Mutational analysis of an antibody Fv designed against a DUF4177 protein

The target is a DUF4177 domain-containing protein from Calidithermus, possibly a single domain of it: MNYEYKAIQLPRDIEVNARNRDTAAADLLSRVLDAEARQGWEFYRIDTVNTVEPPGCFGALGGAQATYRPLNVVIFRKPRGEG

Starting Fv, numbered sequentially along its heavy (H:) and light (L:) chains: VH: EVQLQQSGPELVKPGASVKMSCKASGYTFTNYDMHWVKQKPGQGLEWIGYIDTLTGDTKYNEKFKGKATLTSDKSSSTAYMELSSLTSEDSAVYYCARRGSNDYWGQGTLVTVSA VL: DIVMTQSPATLSVTPGDRVSLSCRASQSIVLFVHWYRQKSHESPRLLIKYAAMRASGIPSRFSGSGSGSDFTLSINSVEPEDVGVYYCQNYLTDTSTFGSGTKLEIK

This is the structural model for those sequences.
């Protein structure tokens, strides 16, 4: 099956952070999945992406991991509809 | 109770710089980004950028790169914005705001640039 | 950057009227739109988060709807205290742009 894919990066400040984590994040994710499903997009996976960026100015050179707040990316797919 | 207390109004000359503050209380400062928003008199809201208060990383609206510089101090739970090379176009109220499922806004800092 | 287009620019209403404010994003933001009201000489106040969820303390006369790129804020029965400017904001991307606002007036 050929699929078209799209990725949606969730906002950084959704309540999955540390002390404000609660069930509201799960409810929000469900609404996102439902909204995309109504447009024909099938949920595929969620990935946490650790972006390798230099630390601020003059941070450790040579591959230091700079990201502290991982990016949450929801990946959707849709059959391309060719025979 | 979450509060964002901003520094007082500034009257400054063209070409100068100004640094304003936003002191946070009632929550763990490093758990949330701090955003900054500009509003010229009688006009709409314009997003400037944010700072990750834990790491110091920043992101700017392209229009404000080189104009605004965002910093923060974890030990005092205070975010700062410095505006450089001021012109009359920089005369505005500047808000700090904490984003999340609940938004909190400072009261605004009025900057007036006058010859 | 995602452009947020609001309409109408000004809306004059009588108390008790039902009103709808429109916000369109230049590309899909799924449901990641927030709505604010700003009263004269005040900071903006969050009304609706994530397209449809009322913020804490917001009266039930406010509701939000829409997904994708077209969003609506509804006020079921306008009260005099609702005078102000209403802004939608892209809440999906890091570059959190605002719409130009809809001014609500009582007439």
């Amino acid at each position: 099956m050929n699929y078209e894919y799209k990725a949606i990066q969730l906002p950084r400040d959704i309540e999955v952070n540390a002390r404000n984590r609660d069930t509201a994040a799960a409810d929000l994710l469900s609404r996102v999945l439902d909204a995309e499903a109504r447009q024909g997009w099938e949920f595929y996976r969620i990935d946490t992406v650790n972006t390798v960026e230099p630390p601020g100015c003059f941070g450790a050179l040579g591959g230091a991991q700079a990201t502290y707040r991982p990016l949450n990316v929801v990946i959707f797919r849709k059959p391309r509809g060719e025979g | 109770e979450v509060q964002l207390q901003q520094s007082g109004p500034e009257l400054v000359k063209p070409g100068a710089s100004v640094k304003m503050s936003c002191k946070a209380s009632g929550y763990t400062f490093t758990n949330y980004d701090m955003h900054w928003v500009k509003q010229k008199p009688g006009q709409g809201l314009e997003w400037i950028g944010y700072i990750d208060t834990l790491t110091g990383d920043t992101k700017y609206n392209e229009k404000f790169k080189g104009k605004a510089t965002l910093t923060s101090d974890k030990s005092s739970s205070t975010a700062y914005m410095e505006l450089s090379s001021l012109t009359s176009e920089d005369s505005a109220v500047y808000y700090c705001a904490r984003r999340g499922s609940n938004d909190y806004w400072g009261q605004g800092t009025l900057v007036t640039v006058s010859a | 950057d995602i452009v947020m287009t609001q309409s109408p620019a000004t809306l004059s209403v009588t108390p008790g009227d039902r009103v709808s404010l429109s916000c369109r994003a230049s590309q899909s933001i799924v449901l990641f739109v927030h709505w604010y009201r700003q009263k004269s000489h005040e900071s903006p106040r969050l009304l609706i988060k994530y397209a449809a969820m009322r913020a804490s303390g917001i009266p039930s006369r406010f509701s939000g709807s829409g997904s994708g790129s077209d969003f609506t804020l509804s006020i079921n029965s306008v009260e005099p205290e609702d005078v102000g400017v209403y802004y939608c904001q892209n809440y999906l991307t890091d570059t959190s742009t605002f719409g130009s606002g809809t001014k609500l007036e009582i007439k």

All structures and binding changes below are computational predictions, not experimental observations.

1. The mutant combining H:Y32H, H:Y50I and L:V30G shows a large predicted loss of binding relative to the starting design, which remains the working design. No reliable pose is found. H:Y50 originally packs against and hydrogen-bonds to target R12, L:V30 rests on target I8, V32 and E36, and H:Y32 only grazes target R69. Isoleucine lacks the hydroxyl and glycine has no side chain, so either could be costly.

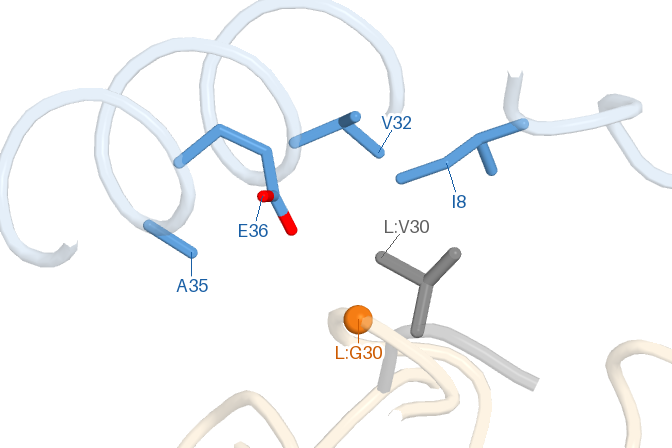
L:V30G near target I8, V32, A35 and E36, with the old side chain in gray, the new in orange and target residues in blue. Throughout, dashed lines are the polar contacts of just the one model drawn; some don't hold up in repeat predictions, and the text doesn't count them.

2. H:T55P, L:V30G and L:Y50D render the binder far weaker in prediction, with no dependable pose. H:T55 has no stable contact to lose, but L:Y50 covers target L28 and makes a backbone hydrogen bond with target R31. A charged aspartate beside leucine may compound the loss of the valine.

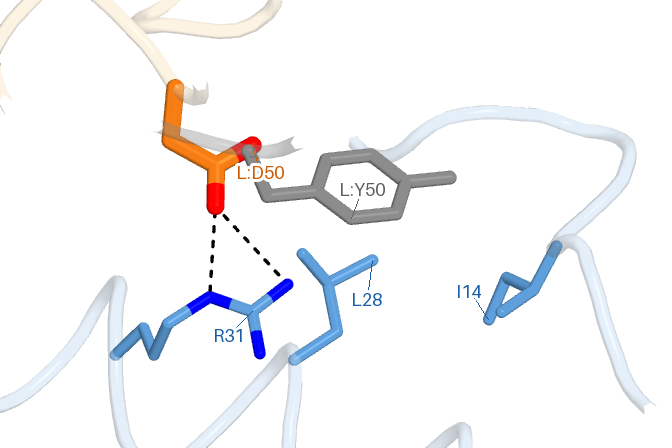
L:Y50D near target I14, L28 and R31.

3. In terms of predicted binding, H:T30V with H:L54R and H:S101N is neither a gain nor a loss, and the working design stands. H:N101 packs on target E15 as the serine did. The backbone hydrogen bond from H:T30 and the salt bridge from H:D52 to target R69 both disappear, and H:R54 finds no stable partner. These links to R69 therefore seem dispensable.

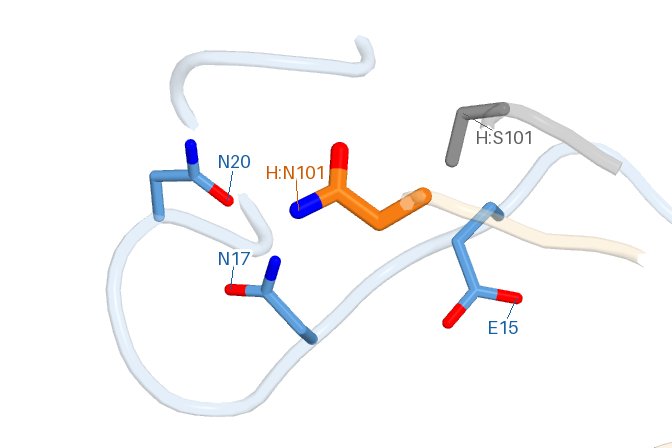
H:S101N near target E15, N17 and N20.

4. The H:D33Q, H:D52R, H:L54E mutant is modelled to bind far less strongly than the working design and cannot be placed reliably. Both aspartates, in CDR-H1 and CDR-H2, form salt bridges with target R12 and R69. Neutralizing one and reversing the other probably turns attraction into repulsion, which a glutamate at the marginal H:54 does not offset.

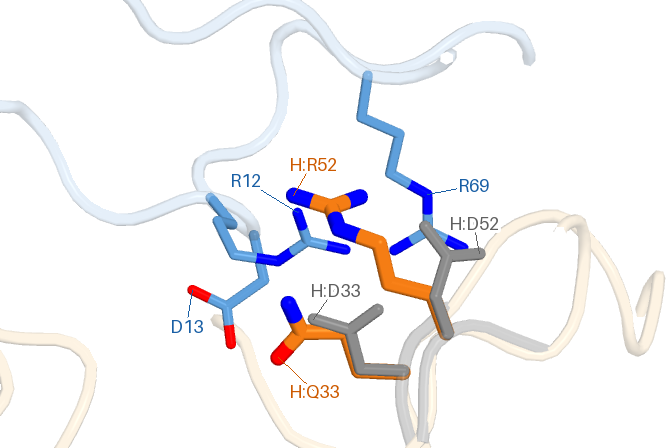
H:D52R and H:D33Q overlaid on the earlier design's pose, near target R12, D13 and R69.

5. For H:D52S, H:L54V and H:R99F, the predicted outcome is a large loss of affinity, with no trustworthy pose. The mutant removes the charges that pair H:D52 with target R12 and R69, and H:R99 with target D13. Their separate contributions are unresolved.

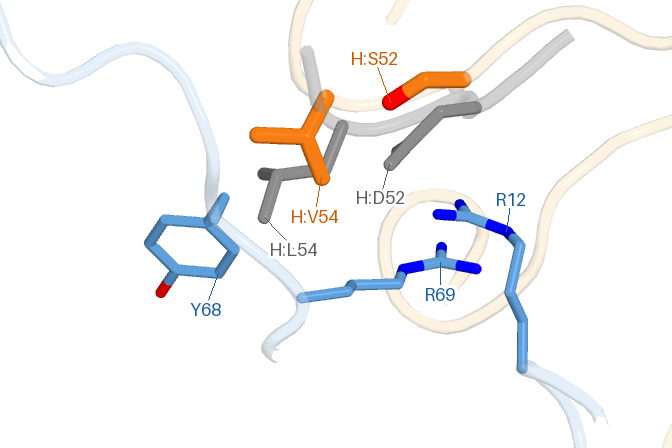
H:L54V and H:D52S overlaid on the earlier design's pose, near target R12, Y68 and R69.

6. Given H:T53S, L:F32Y and L:D94Y, the model expects diminished binding. L:F32 lies in a nonpolar patch formed by target L10, P11, I14 and V32. The tyrosine instead packs on target I8 and hydrogen-bonds to the Q9 backbone, while the other two new residues make no lasting contact. The pose shifts, and despite new contacts elsewhere, H:D33 and H:Y50 release target R12. The added hydroxyl may suit this patch poorly.

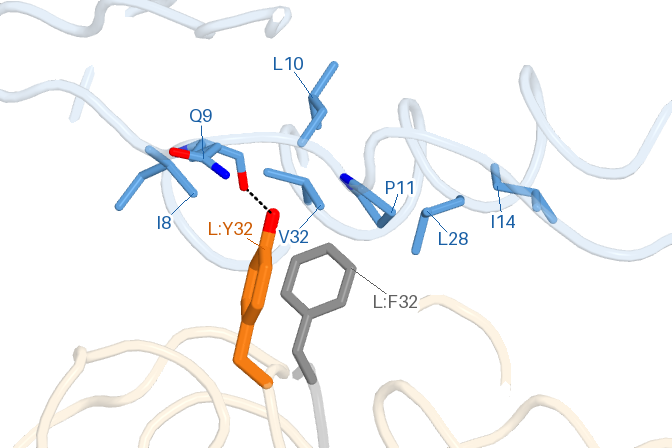
L:F32Y near target I8, Q9, L10, P11, I14 and V32.

7. Binding of the H:Y32R, L:Y50L, L:Y91W mutant is computed to be on a par with the working design, which is retained. H:R32 gains a salt bridge with target E15, and L:L50 moves its packing from target L28 to I14. L:W91 covers target P11 and I14 but lacks the tyrosine's hydrogen bond to D13. H:Y50 loses target R12, and H:D33 loses R69 and approaches the like-charged D13. Gains and losses appear to cancel.

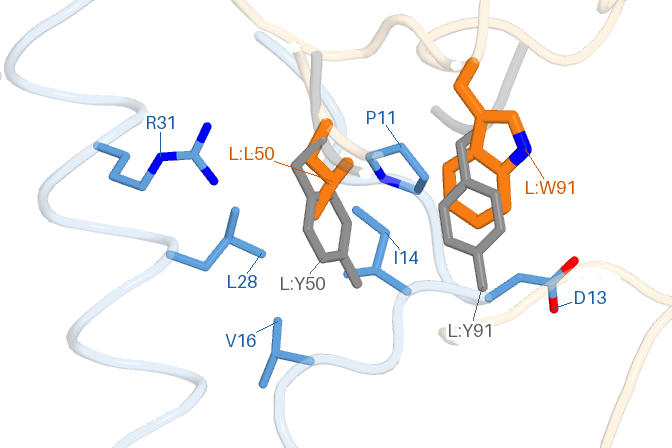
L:Y50L and L:Y91W near target P11, D13, I14 and L28.

8. L:F32T and L:L92F make the binder much weaker by prediction, leaving its pose uncertain. Threonine is probably too small and polar to cover target L10, P11, I14 and V32 as the ring does. L:L92 only brushes target I8, Q9 and P11, and the effect of enlarging it cannot be separated here.

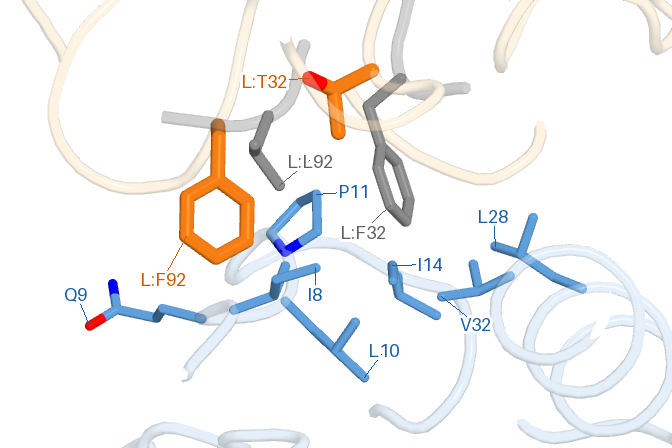
L:F32T and L:L92F overlaid on the earlier design's pose, near target I8, L10, P11, I14 and V32.

9. In predicted binding, H:R99L with L:Y91T and L:L92F is a long step backward, and no credible complex emerges. Target D13 is held by a salt bridge from H:R99 and a hydrogen bond from L:Y91. Removing both partners plausibly leaves its carboxylate uncompensated.

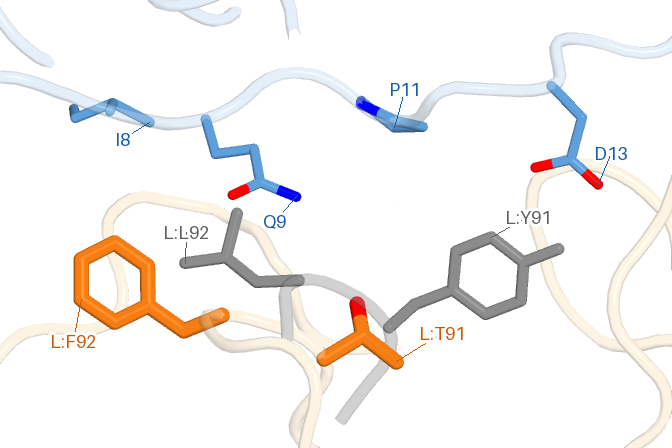
L:L92F and L:Y91T near target I8, Q9, P11 and D13.

10. The H:Y32F, L:L31F, L:Y91R mutant is predicted to bind more strongly and becomes the working design. In CDR-L3, L:R91 replaces the tyrosine's packing and hydrogen bond with a salt bridge to target D13. L:F31 extends the leucine's coverage of helical target residues R31 and V32 to A35, while H:F32 and H:N31 reach target N20. The pose shifts, so that H:D33 and H:D52 exchange target R69 for R19 and L:V30 leaves target V32. Charge pairing and broader packing may both contribute.

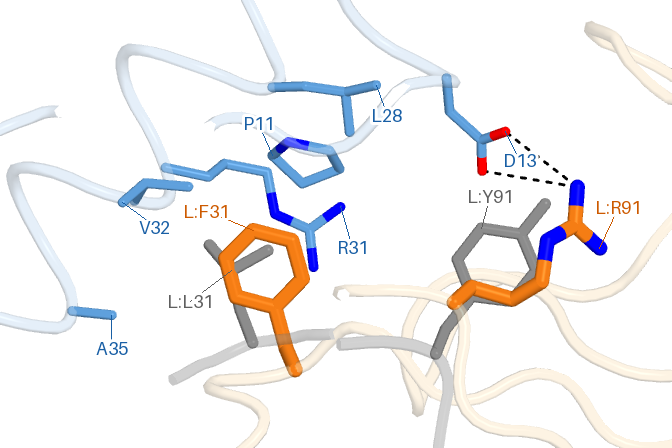
L:L31F and L:Y91R near target P11, D13, R31, V32 and A35.

11. For H:S101D with L:L92F, the prediction is a steep loss of affinity and no reliable pose. In the working design, H:S101 hydrogen-bonds to target D22 and L:L92 packs on target P11. Aspartate would face a like charge, but without a pose the cause remains unclear.

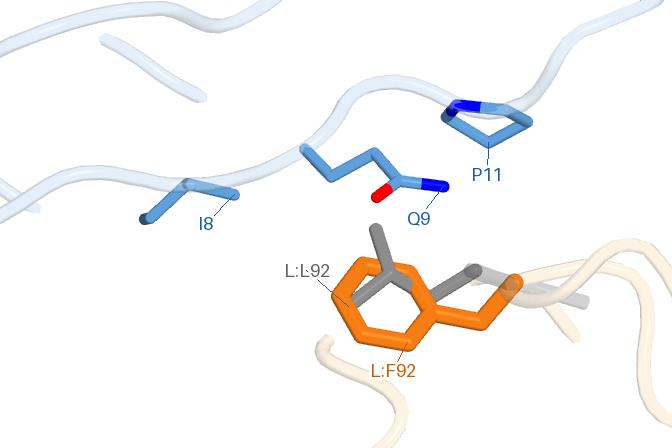
L:L92F near target I8, Q9 and P11.

12. With H:D52E, H:T58D and L:M53W, expected binding is greatly diminished, and the complex is poorly defined. H:D52 bridges target R12 and R19, H:T58 has a backbone hydrogen bond with target R69, and L:M53 skims target R31. Glutamate keeps the charge but may be too long for the paired bridges, although the other mutations could equally be responsible.

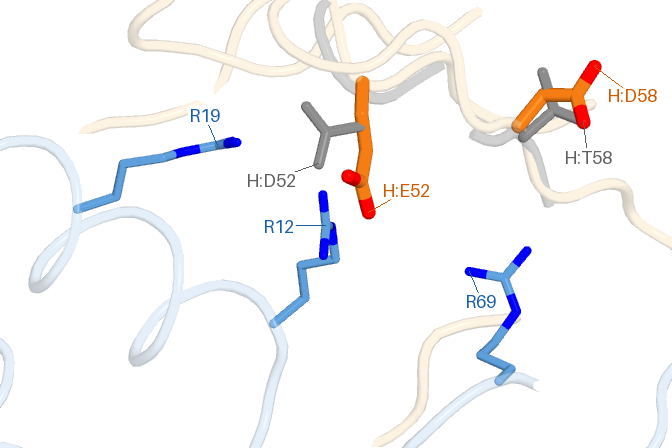
H:D52E and H:T58D overlaid on the earlier design's pose, near target R12, R19 and R69.

13. The L:R91T, L:L92F mutant shows a large computed loss relative to the working design and has no dependable pose. Threonine is short and neutral and cannot replace the salt bridge to target D13, a likely liability whatever the phenylalanine does beside target P11.

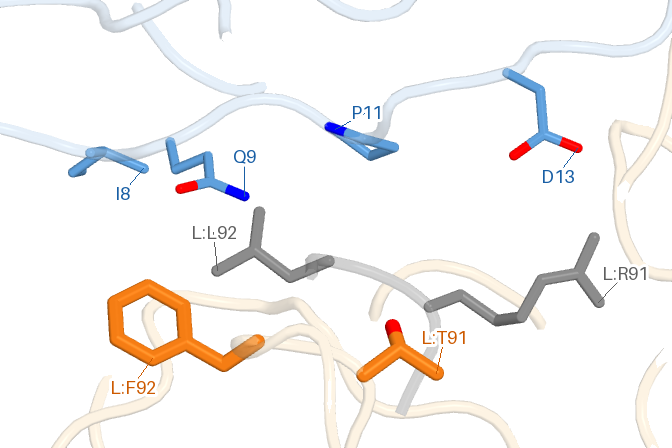
L:L92F and L:R91T near target I8, Q9, P11 and D13.

14. H:D52E, L:F31N and L:Y50F leave the binder far weaker in the model, without a convincing pose. Asparagine gives up the aromatic surface against target R31, V32 and A35. L:F50 lacks the hydroxyl that now hydrogen-bonds to target D13. The recurrence of H:D52E adds to suspicion of the longer acid without isolating it.

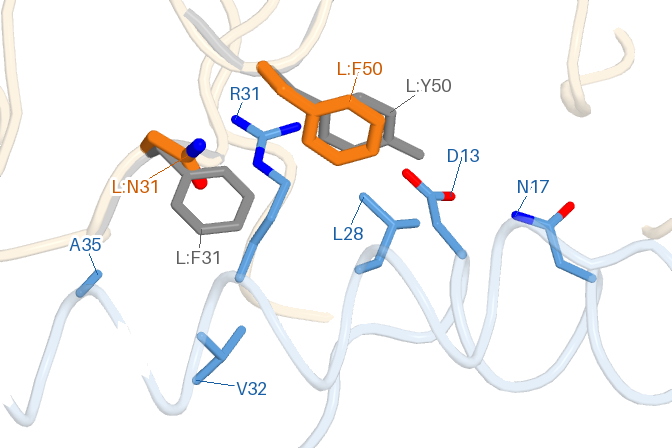
L:Y50F and L:F31N overlaid on the earlier design's pose, near target D13, L28, R31, V32 and A35.

15. H:Y50H with L:L92Y is a major step backward in predicted binding, and the mutant cannot be positioned reliably. Histidine offers target R12 a smaller ring to pack against, while tyrosine brings bulk and a hydroxyl to the nonpolar target P11. Either could account for the result.

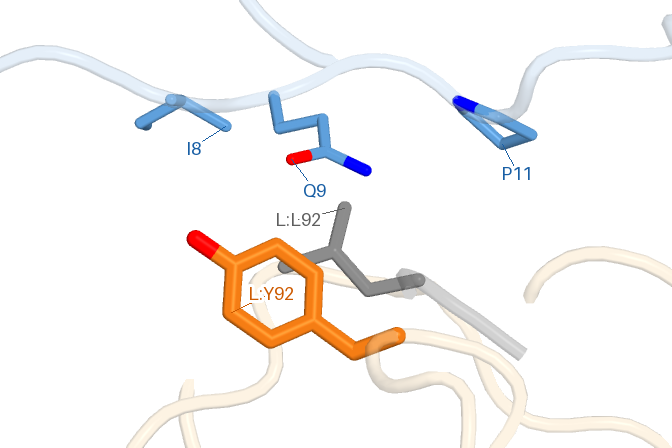
L:L92Y near target I8, Q9 and P11.

16. The H:D33N, L:F31Y, L:R91K mutant is expected to bind far less strongly. L:Y31 preserves the helix packing and adds a hydrogen bond to target E36. However, H:N33 makes no stable contact, L:K91 only grazes target D13, and in the shifted pose H:D52 loses both target R12 and R19. New packing elsewhere apparently cannot replace these salt bridges, and lysine does not reproduce the arginine's contact.

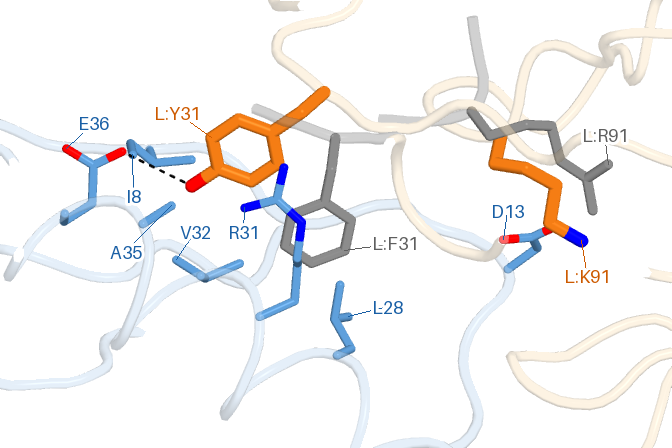
L:F31Y and L:R91K near target D13, R31, V32, A35 and E36.

17. For H:R99Y with L:L92F, the predicted outcome is a gain of affinity, and both mutations enter the working design. H:R99 by now only brushes target D13, so little is lost when the tyrosine makes no stable contact. L:F92 extends its packing from target P11 to I8. H:F32, L:F32 and L:Y50 gain packing on target V16, I14 and D13, respectively, while H:T58 releases target R69. The earlier losses with L:L92F thus seem to depend on the accompanying residues.

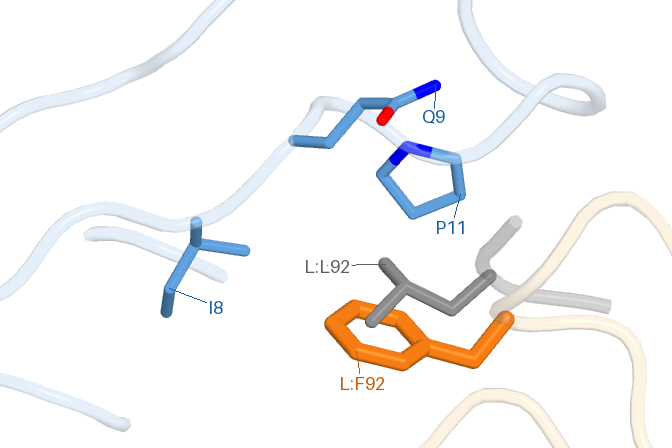
L:L92F near target I8, Q9 and P11.

18. Given H:L54K, H:S101D and L:M53E, the model expects improved binding, and all three are carried forward. H:K54 packs on target R19 despite their like charges. H:D101 gives up the serine's hydrogen bonds to target N17 and D22 and sits near the acidic D22, while L:E53 has no stable partner. These contacts do not explain the gain. New hydrogen bonds from H:N31 to target N20 and from L:D94 to target Q9 may help, although L:F32 and L:R91 lose some packing. Comparison with mutant 11 suggests that H:S101D depends on context.

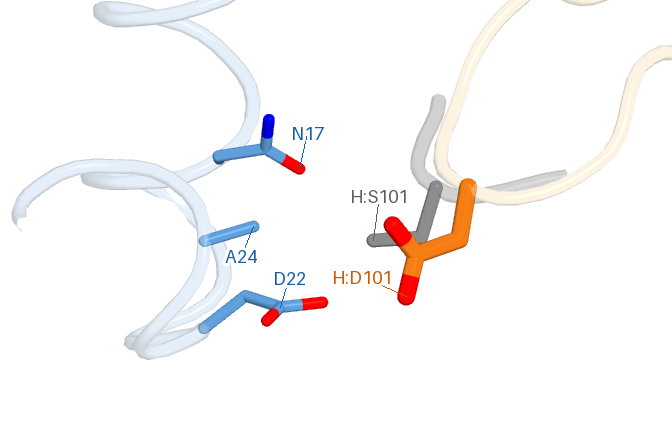
H:S101D near target N17, D22 and A24.

Mutant 18 is the best design overall, with a confidently modelled interface and far stronger predicted binding than the start. It carries H:Y32F, H:L54K, H:R99Y, H:S101D, L:L31F, L:M53E, L:Y91R and L:L92F.

Final sequence: VH: EVQLQQSGPELVKPGASVKMSCKASGYTFTNFDMHWVKQKPGQGLEWIGYIDTKTGDTKYNEKFKGKATLTSDKSSSTAYMELSSLTSEDSAVYYCARYGDNDYWGQGTLVTVSA VL: DIVMTQSPATLSVTPGDRVSLSCRASQSIVFFVHWYRQKSHESPRLLIKYAAERASGIPSRFSGSGSGSDFTLSINSVEPEDVGVYYCQNRFTDTSTFGSGTKLEIK

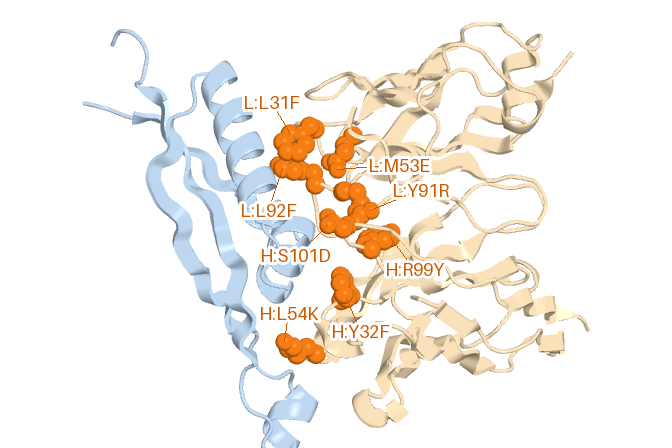
The whole final complex, with the target in pale blue, the binder in pale orange and side chains that differ from the start as orange spheres.

The predictions favor complementary charges around target R12, D13 and R19. Aspartates at H:33 and H:52 pair with R12, the latter also with R19, and H:Y50 packs against R12. Target D13 is served by arginine at L:91 and the hydroxyl of L:Y50. Around these, the model favors aromatic packing: L:F31 on target L28, R31 and V32, L:F32 on P11 and V32, L:F92 on I8 and P11, and H:F32 on V16 and N20. Contacts with target R69 appear expendable.

The predictions disfavor mutants that neutralize, reverse or lengthen the two aspartates, put threonine or lysine at L:91, place small polar residues at L:31 or L:32, or reduce L:V30 to glycine. Because every mutant combines several mutations, these preferences are inferences, and the like-charge pairs at H:54 and H:101 are better regarded as tolerated than as features to copy.